# Editing a nanobody against a family C78 peptidase

The target is a eukaryotic cysteine peptidase of family C78, or possibly one domain of it.

Target sequence: MQNGIDDAGALTYLNFAGWGCAYRSLQSIWSWFILNGFTDKPVPTHLDIQKCLVEIKDKEEKFIGSRQWIGSTEIGFVLDHMLGIESRYIVTNSGGEVAERARELLQHFQTVGSPVMIGGAQLAHTILGVDFDENSGECKFLVLDPHYTGSEDLKTVLSKGWCGWKPASFWHTEHFYNIVLPQTPTNVL

Starting nanobody: QVQLVESGGSLVQPGGSLRLSCAASGRSLDEFSIGWFRQAPGKEREFVAAIRWSDGSTNYADSAKGRFTLSRDNTKNTVYLQMNSLKPDDTAVYYCAALVSPVGYVKESYAVYWGQGTQVTVSS

Computed backbone of the complex, before any changes:
């Protein structure tokens, strides 16, 4: 029996293929910090991430080498421990609340600019931007393709089709979502 | 949305006791720790104690160990901070917060919801 079949076998395929989605999201966020000159530390492997979580006593030793999921909070723990990067968090009860918080995400992208991770409905996505239509009040979310593994800048990622704009309805109304917003250091010099 | 309302702050004499309450509403607390922070005048806000809602495990700052005790009432969605052997140095505004962190890894940056605070004054 495969994980979490909702309606069609496609969700089972995505869940299995996506057990590492949050690990990849962290790796993409880390790559952004490298590309923007905030660190020269190499992108951690899946095992490096798991070892970090055990070292800080978030997980037990058996977690290392497992296929167990991580969430938005674990991404924040790893960034904090390994890079000293603090994060903000948005916790929602539903996909509708994600849309209601879109202005906070817009503010984050306009000021800090780091990619964010959203976890919920047994999936993890990387959000790279928010477009808010002042006239209609509608919002869209720029979501990184889960198959993207490069470290290219945003303009190149867009031009090569590695990310796409998703409407607010992309987030499921009956699912809980947690969002981690990695912050940049402000007074390092 | 979680709303947190602190109550129970007052003036007490040194050596006295006080119980603070933090009532939560708006959603399930199962994925949160509920923490107490305090801020004395002219000082940075500091961690006091936290309790993980799901299992009741607790973590105390060194300044609170042995004197302060956390408990919870699941039916009222309320966390209590029992403060005994109060000292003038405990004078502060006490804030309740909902945290996404495990109880053993607590930083203010993990707080996603805050109460408005309740004043505790320890003075003769």

The target's site combines helical residues, including Thr73, Phe77 and Asp80, with strand residues Tyr89 and Val91 and loop residues Glu86 and Asn93. The nanobody meets it mainly through CDR3. Numbering runs sequentially along each chain, not by an antibody scheme.

Every structure and outcome here is predicted, and no binding has been measured. Each variant is compared with the baseline, the best design so far. Edited residues always belong to the binder.

## Arg27Asn/Ser28Thr

In CDR1, Arg27 hydrogen-bonds to target Asn93, while Ser28 has no steady contact. Which is predicted to bind more strongly, variant or baseline?

Result: The variant, which becomes the baseline. Asn27 keeps the bond with a shorter, neutral side chain, and Thr28 makes no steady contact. Neither edit can be credited alone.

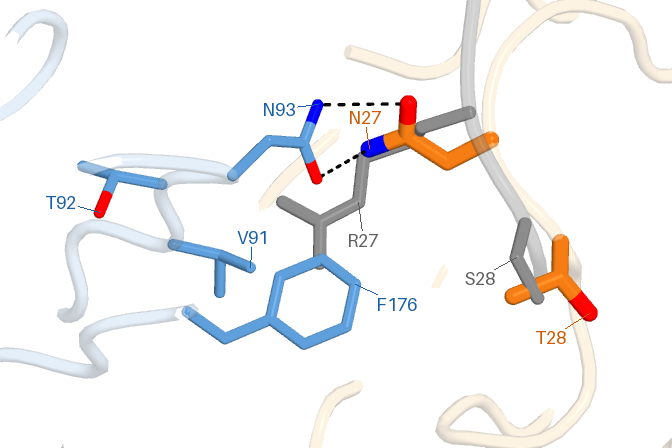
Arg27Asn/Ser28Thr near target Asn93, with old side chains gray, new ones orange and target residues blue. Throughout, dashed lines are the polar contacts of just the one model drawn; only those that persist from model to model count as bonds in the text.

## Ser109Leu/Tyr113Arg

In CDR3, Ser109 packs against target Glu86, and Tyr113 grazes Val91. Do these edits affect predicted binding?

Result: Yes, they weaken it greatly. No reliable pose emerges. Leucine may suit its acidic neighbor poorly, but either edit could be responsible.

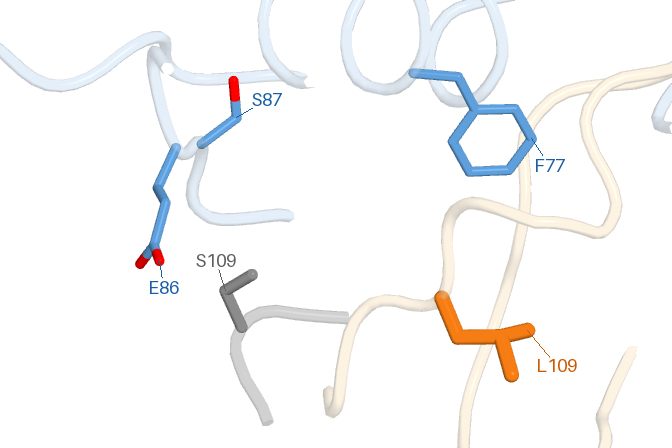
Ser109Leu, laid onto the baseline pose, near target Glu86 and Ser87.

## Val100Glu/Ser109Asn

Val100, in CDR3, rests on target Thr73 and Tyr89, and Ser109 on Glu86. What happens to modelled binding?

Result: It gets much weaker, and the pose is uncertain. Burying glutamate's charge could be costly, though Asn109 may also contribute.

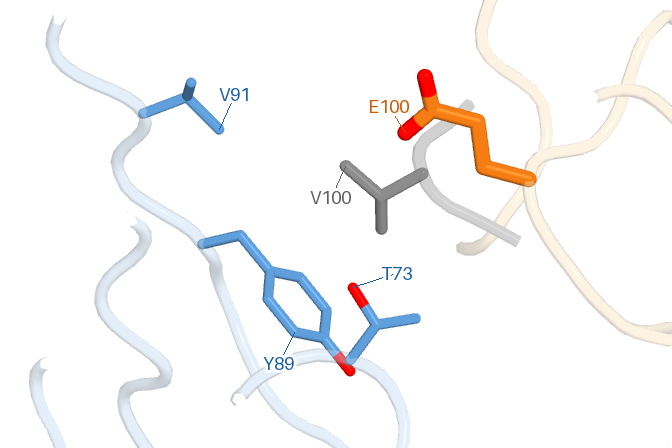
Val100Glu near target Thr73, Tyr89 and Val91.

## Val100Ile

This edit adds one carbon to the valine touching target Thr73 and Tyr89. Does it hurt predicted binding?

Result: Yes, severely. The binder has no dependable placement, suggesting that this version of the loop is sensitive even to a small change in shape.

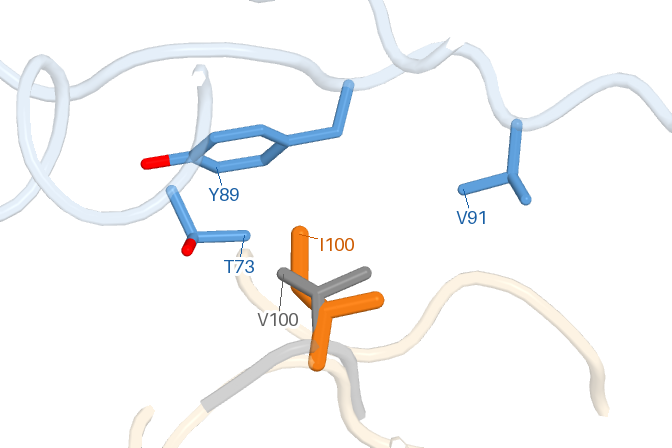
Val100Ile near target Thr73, Tyr89 and Val91.

## Asn27Leu/Tyr113Phe

Asn27 bonds to target Asn93, and Tyr113 brushes Val91. Is this pair a good or bad idea for predicted affinity?

Result: Bad; it drops. Phe113 packs on Val91, but Leu27 loses the Asn93 bond, and binder Tyr105 loses its hydrogen bond to target Asp80. Those losses probably outweigh the added packing.

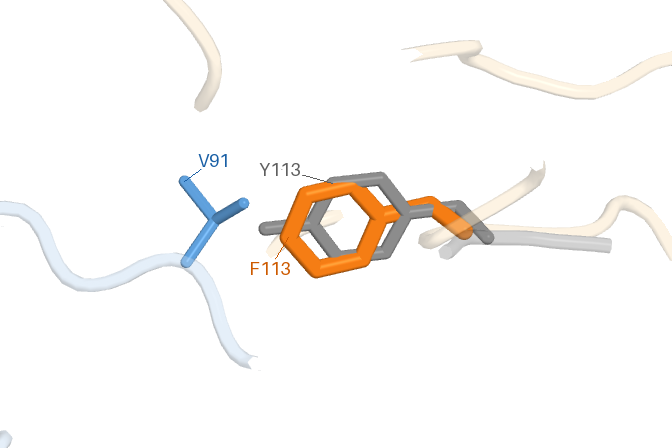
Tyr113Phe beside target Val91.

## Ser109Gly

This edit removes the side chain lying against target Glu86. Which design is expected to bind more strongly?

Result: The baseline, by far. The variant finds no convincing pose. Glycine may both sacrifice the contact and loosen CDR3.

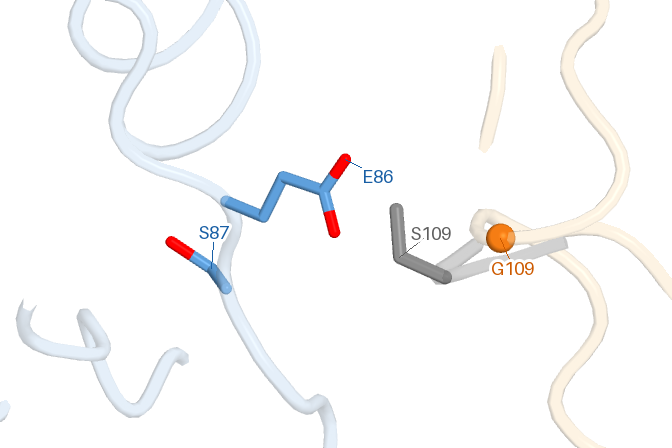
Ser109Gly near target Glu86 and Ser87.

## Lys107Tyr

Lys107, in CDR3, packs against target Asp80 and forms a salt bridge with it. Does tyrosine change computed binding?

Result: Yes, it weakens it sharply, leaving the pose unresolved. A neutral ring cannot replace the charge pairing, which probably helps anchor the loop.

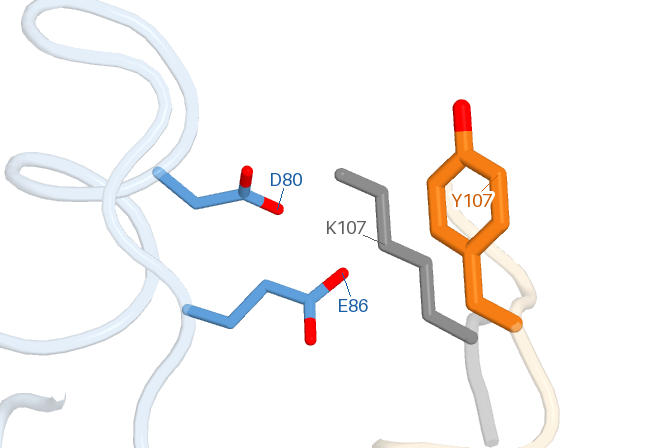
Lys107Tyr near target Asp80 and Glu86.

## Asn27Thr/Val100Ala/Pro102Phe

Asn27 bonds to target Asn93, Val100 touches Thr73 and Tyr89, and CDR3's Pro102 rests on Phe77. How does predicted binding respond?

Result: It falls steeply, with no trustworthy pose. Alanine may leave a gap and phenylalanine may crowd the helix, but the three effects cannot be separated.

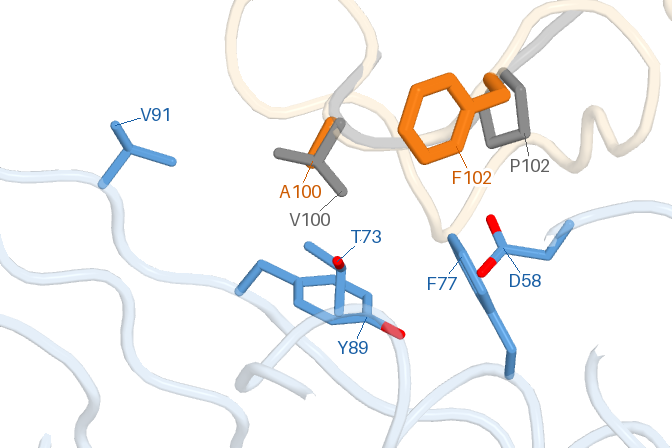
Val100Ala/Pro102Phe, laid onto the baseline pose, near target Thr73, Phe77 and Tyr89.

## Asn27Ser/Ser109His/Tyr110Asn

Asn27 and Ser109 contact target Asn93 and Glu86, respectively. Tyr110, in CDR3, packs on Phe77 and Tyr89 and hydrogen-bonds to Asp80. Do the edits harm modelled binding?

Result: Yes, greatly, and the placement is uncertain. Losing the ring at 110 is a plausible cause, although the other edits may share the blame.

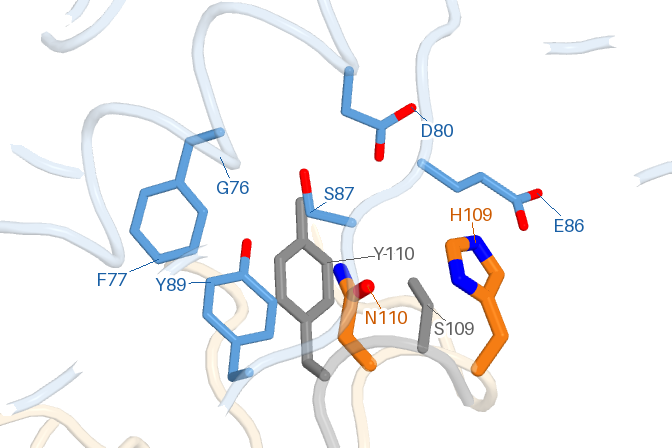
Ser109His/Tyr110Asn near target Phe77, Asp80, Glu86 and Tyr89.

## Tyr110Phe

This edit keeps the ring touching target Phe77 and Tyr89 but removes the hydroxyl bonded to Asp80. Is that a good trade for predicted affinity?

Result: Yes, affinity rises, and Phe110 joins the baseline. It packs on all three residues. The ring apparently matters more than the bond, perhaps because binder Tyr105 and Lys107 already offer Asp80 polar partners.

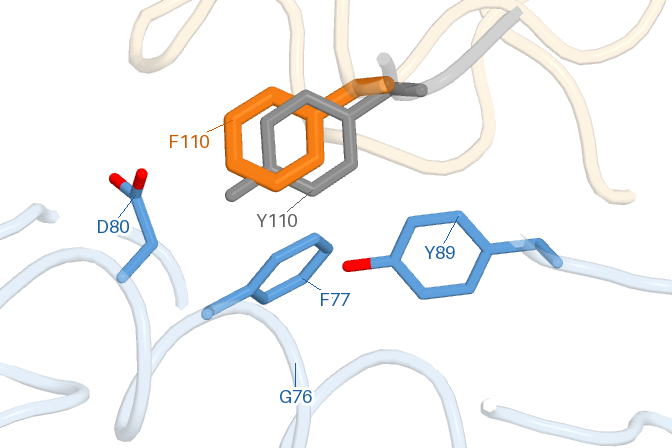
Tyr110Phe near target Phe77, Asp80 and Tyr89.

## Val100Ile with Phe110 in place

Val100 still rests on target Thr73 and Tyr89. Is valine or isoleucine predicted to bind better in this baseline?

Result: Valine, by a wide margin. Ile100 touches the same two residues, so the contacts do not explain the loss.

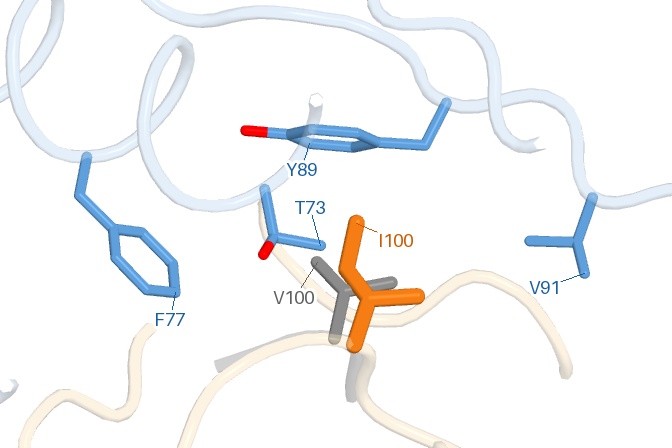
Val100Ile near target Thr73, Phe77 and Tyr89.

## Asn27Arg/Gly104Leu/Phe110Tyr

Asn27 bonds to target Asn93, and Phe110 packs on Phe77, Asp80 and Tyr89. CDR3's Gly104 has no steady contact. Does this combination alter expected binding?

Result: Yes, it weakens it greatly. Arg27 keeps the Asn93 bond, and Leu104 grazes target Ile56. Tyr110 bonds to Asp80 but leaves Phe77, while binder Tyr105's bond and Lys107's packing with Asp80 disappear. Binder Val112 gains contact with Tyr89. Rearrangement around Asp80 may contribute to the loss.

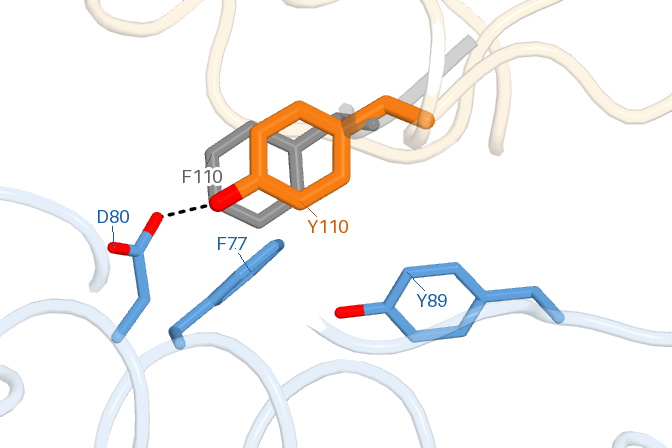
Phe110Tyr near target Phe77, Asp80 and Tyr89.

## Ser101Arg

Ser101, in CDR3, packs on target Phe77. What does arginine do to predicted binding?

Result: Binding becomes much weaker. The arginine forms a salt bridge with target Glu74 but approaches positively charged Lys59, and binder Phe110 loses contact with Asp80. Repulsion and lost packing may outweigh the new bridge.

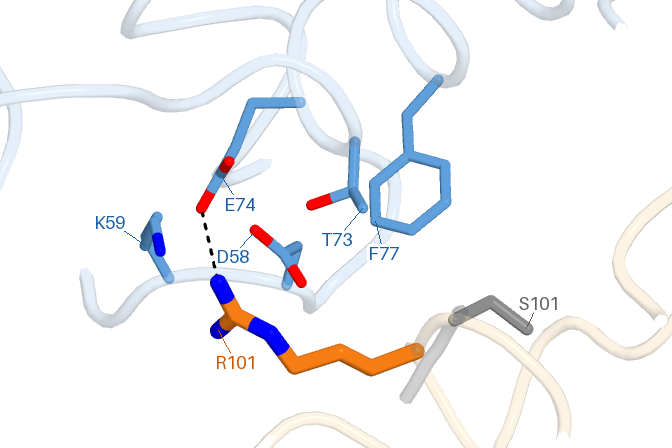
Ser101Arg near target Lys59, Glu74 and Phe77.

## Val100Ile/Ser101Lys/Pro102Ser

Val100 touches target Thr73 and Tyr89, Ser101 touches Phe77, and Pro102 touches Asp58 and Phe77. Does changing all three hurt computed binding?

Result: No, it helps, and all three enter the baseline. Ile100 keeps valine's partners, Lys101 brushes Thr73 and Phe77, and Ser102 rests on Phe77. Binder Glu31 gains packing on target Phe176, while Phe110 loses Asp80 and Tyr89. Since isoleucine alone fares poorly, its changed neighbors may let the loop accommodate it.

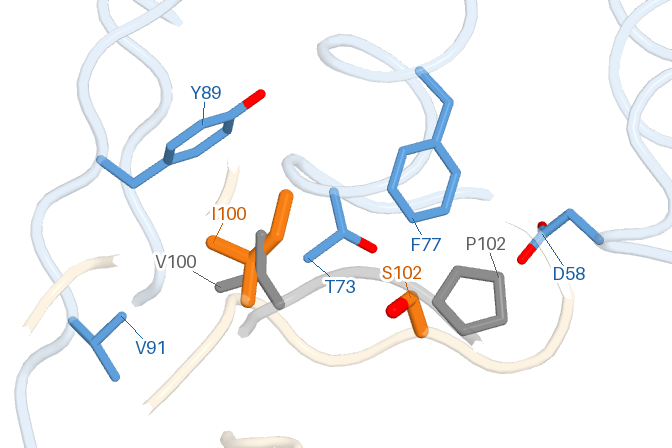
Val100Ile/Pro102Ser near target Asp58, Thr73, Phe77 and Tyr89.

## Val103Leu/Tyr105Met

In CDR3, Val103 has no steady contact. Tyr105 packs on target Ile56, Phe77 and Asp80, and hydrogen-bonds to Asp80. Are these edits a good idea for predicted affinity?

Result: No, it drops sharply. Leu103 skims target Asp58, and Met105 retains only Phe77. Binder Glu31 loses its hydrogen bond to Asn178, and Ser109 leaves Glu86. Losing tyrosine's ring and hydroxyl is the likelier cause.

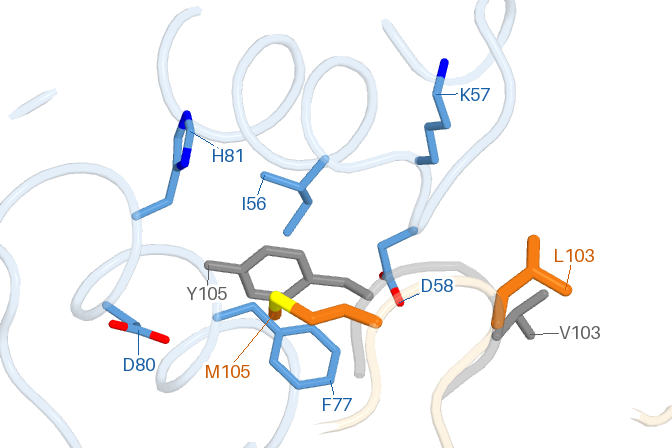
Val103Leu/Tyr105Met near target Ile56, Asp58, Phe77 and Asp80.

## Ile100Leu/Gly104Lys

Ile100 packs on target Thr73 and Tyr89, while Gly104 now lightly touches Ile56 and Lys57. Which design has the stronger predicted binding?

Result: The baseline. Leu100 keeps both partners, Lys104 packs on Lys57, and binder Phe110 regains Asp80, but Glu31 loses its Asn178 bond. The neighboring positive charges or leucine's different branching may be unfavorable.

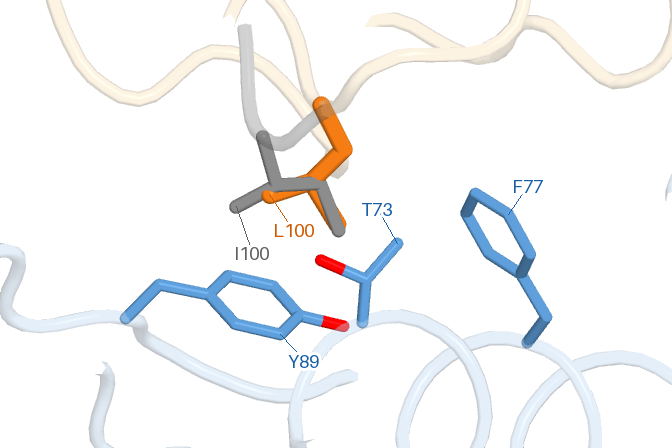
Ile100Leu near target Thr73, Phe77 and Tyr89.

## Gly104Asn

This edit adds a neutral amide where glycine skims target Ile56 and Lys57. Does it make a difference to modelled binding?

Result: Yes, it strengthens it, and Asn104 joins the baseline. It packs on Lys57 and hydrogen-bonds to its backbone, probably securing this edge without adding charge. Binder Phe110 regains Tyr89, while Lys107 loses its packing on Asp80.

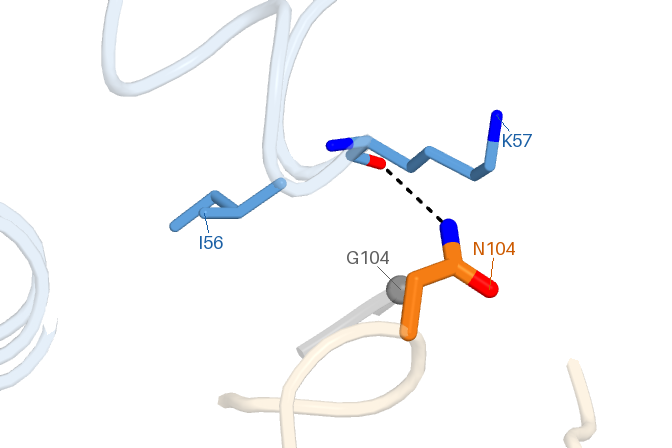
Gly104Asn near target Ile56 and Lys57.

## Tyr105Ile

Tyr105 packs on target Ile56, Phe77 and Asp80, with a hydrogen bond to Asp80. What happens to expected binding with isoleucine?

Result: It weakens greatly. Ile105 keeps Ile56 and Phe77 but loses Asp80. Binder Asn104 and Ser109 also lose their packing on Lys57 and Glu86. As with methionine, hydrophobic contact alone seems insufficient.

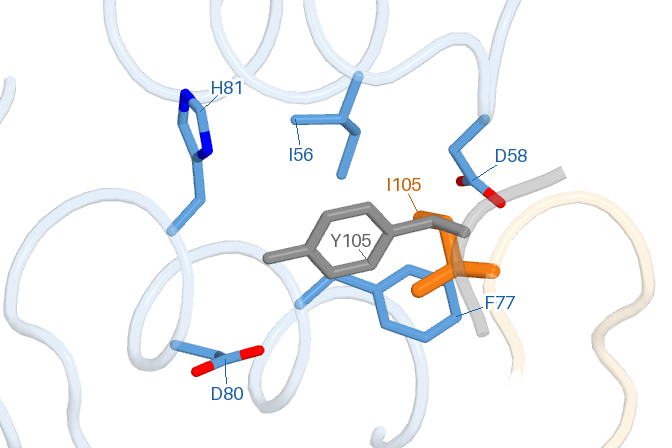
Tyr105Ile near target Ile56, Phe77 and Asp80.

## What this target wants

The best design carries Arg27Asn/Ser28Thr/Val100Ile/Ser101Lys/Pro102Ser/Gly104Asn/Tyr110Phe. It has a confidently modelled interface and is predicted to bind far better than the starting nanobody.

Final nanobody: QVQLVESGGSLVQPGGSLRLSCAASGNTLDEFSIGWFRQAPGKEREFVAAIRWSDGSTNYADSAKGRFTLSRDNTKNTVYLQMNSLKPDDTAVYYCAALIKSVNYVKESFAVYWGQGTQVTVSS

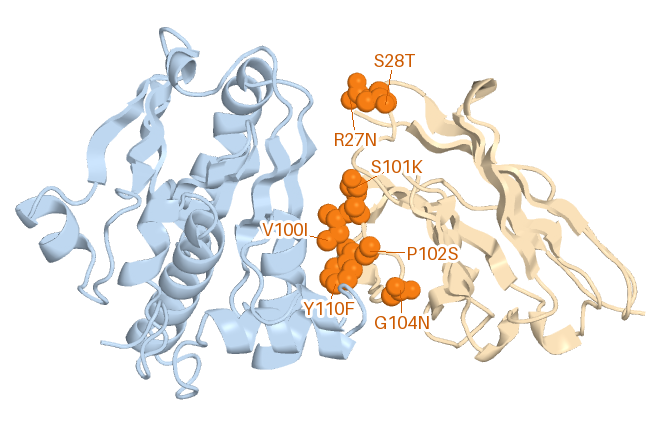
The final complex, with the target pale blue, the binder pale orange and side chains that differ from the start as orange spheres.

The predictions favor hydrophobic packing on target Phe77 and Tyr89, supplied by binder Phe110 and Ile100, the latter only alongside Lys101 and Ser102. Target Asp80 is well served by a hydrogen bond from Tyr105 and a salt bridge from Lys107.

At the edges, they favor small, neutral polar side chains: Asn104 at the backbone of target Lys57, Ser109 against Glu86, and Asn27 bonded to Asn93. Binder Glu31 adds contacts with target Phe176 and Asn178, and Phe32 with Val91, though neither position is tested by an edit.

The predictions argue against aliphatic replacements for binder Tyr105, tyrosine at 107, glycine at 109, and arginine at 101 or isoleucine at 100 as lone edits. Positions 100 to 102 are best judged together, since the same side chain can fare differently when its neighbors change.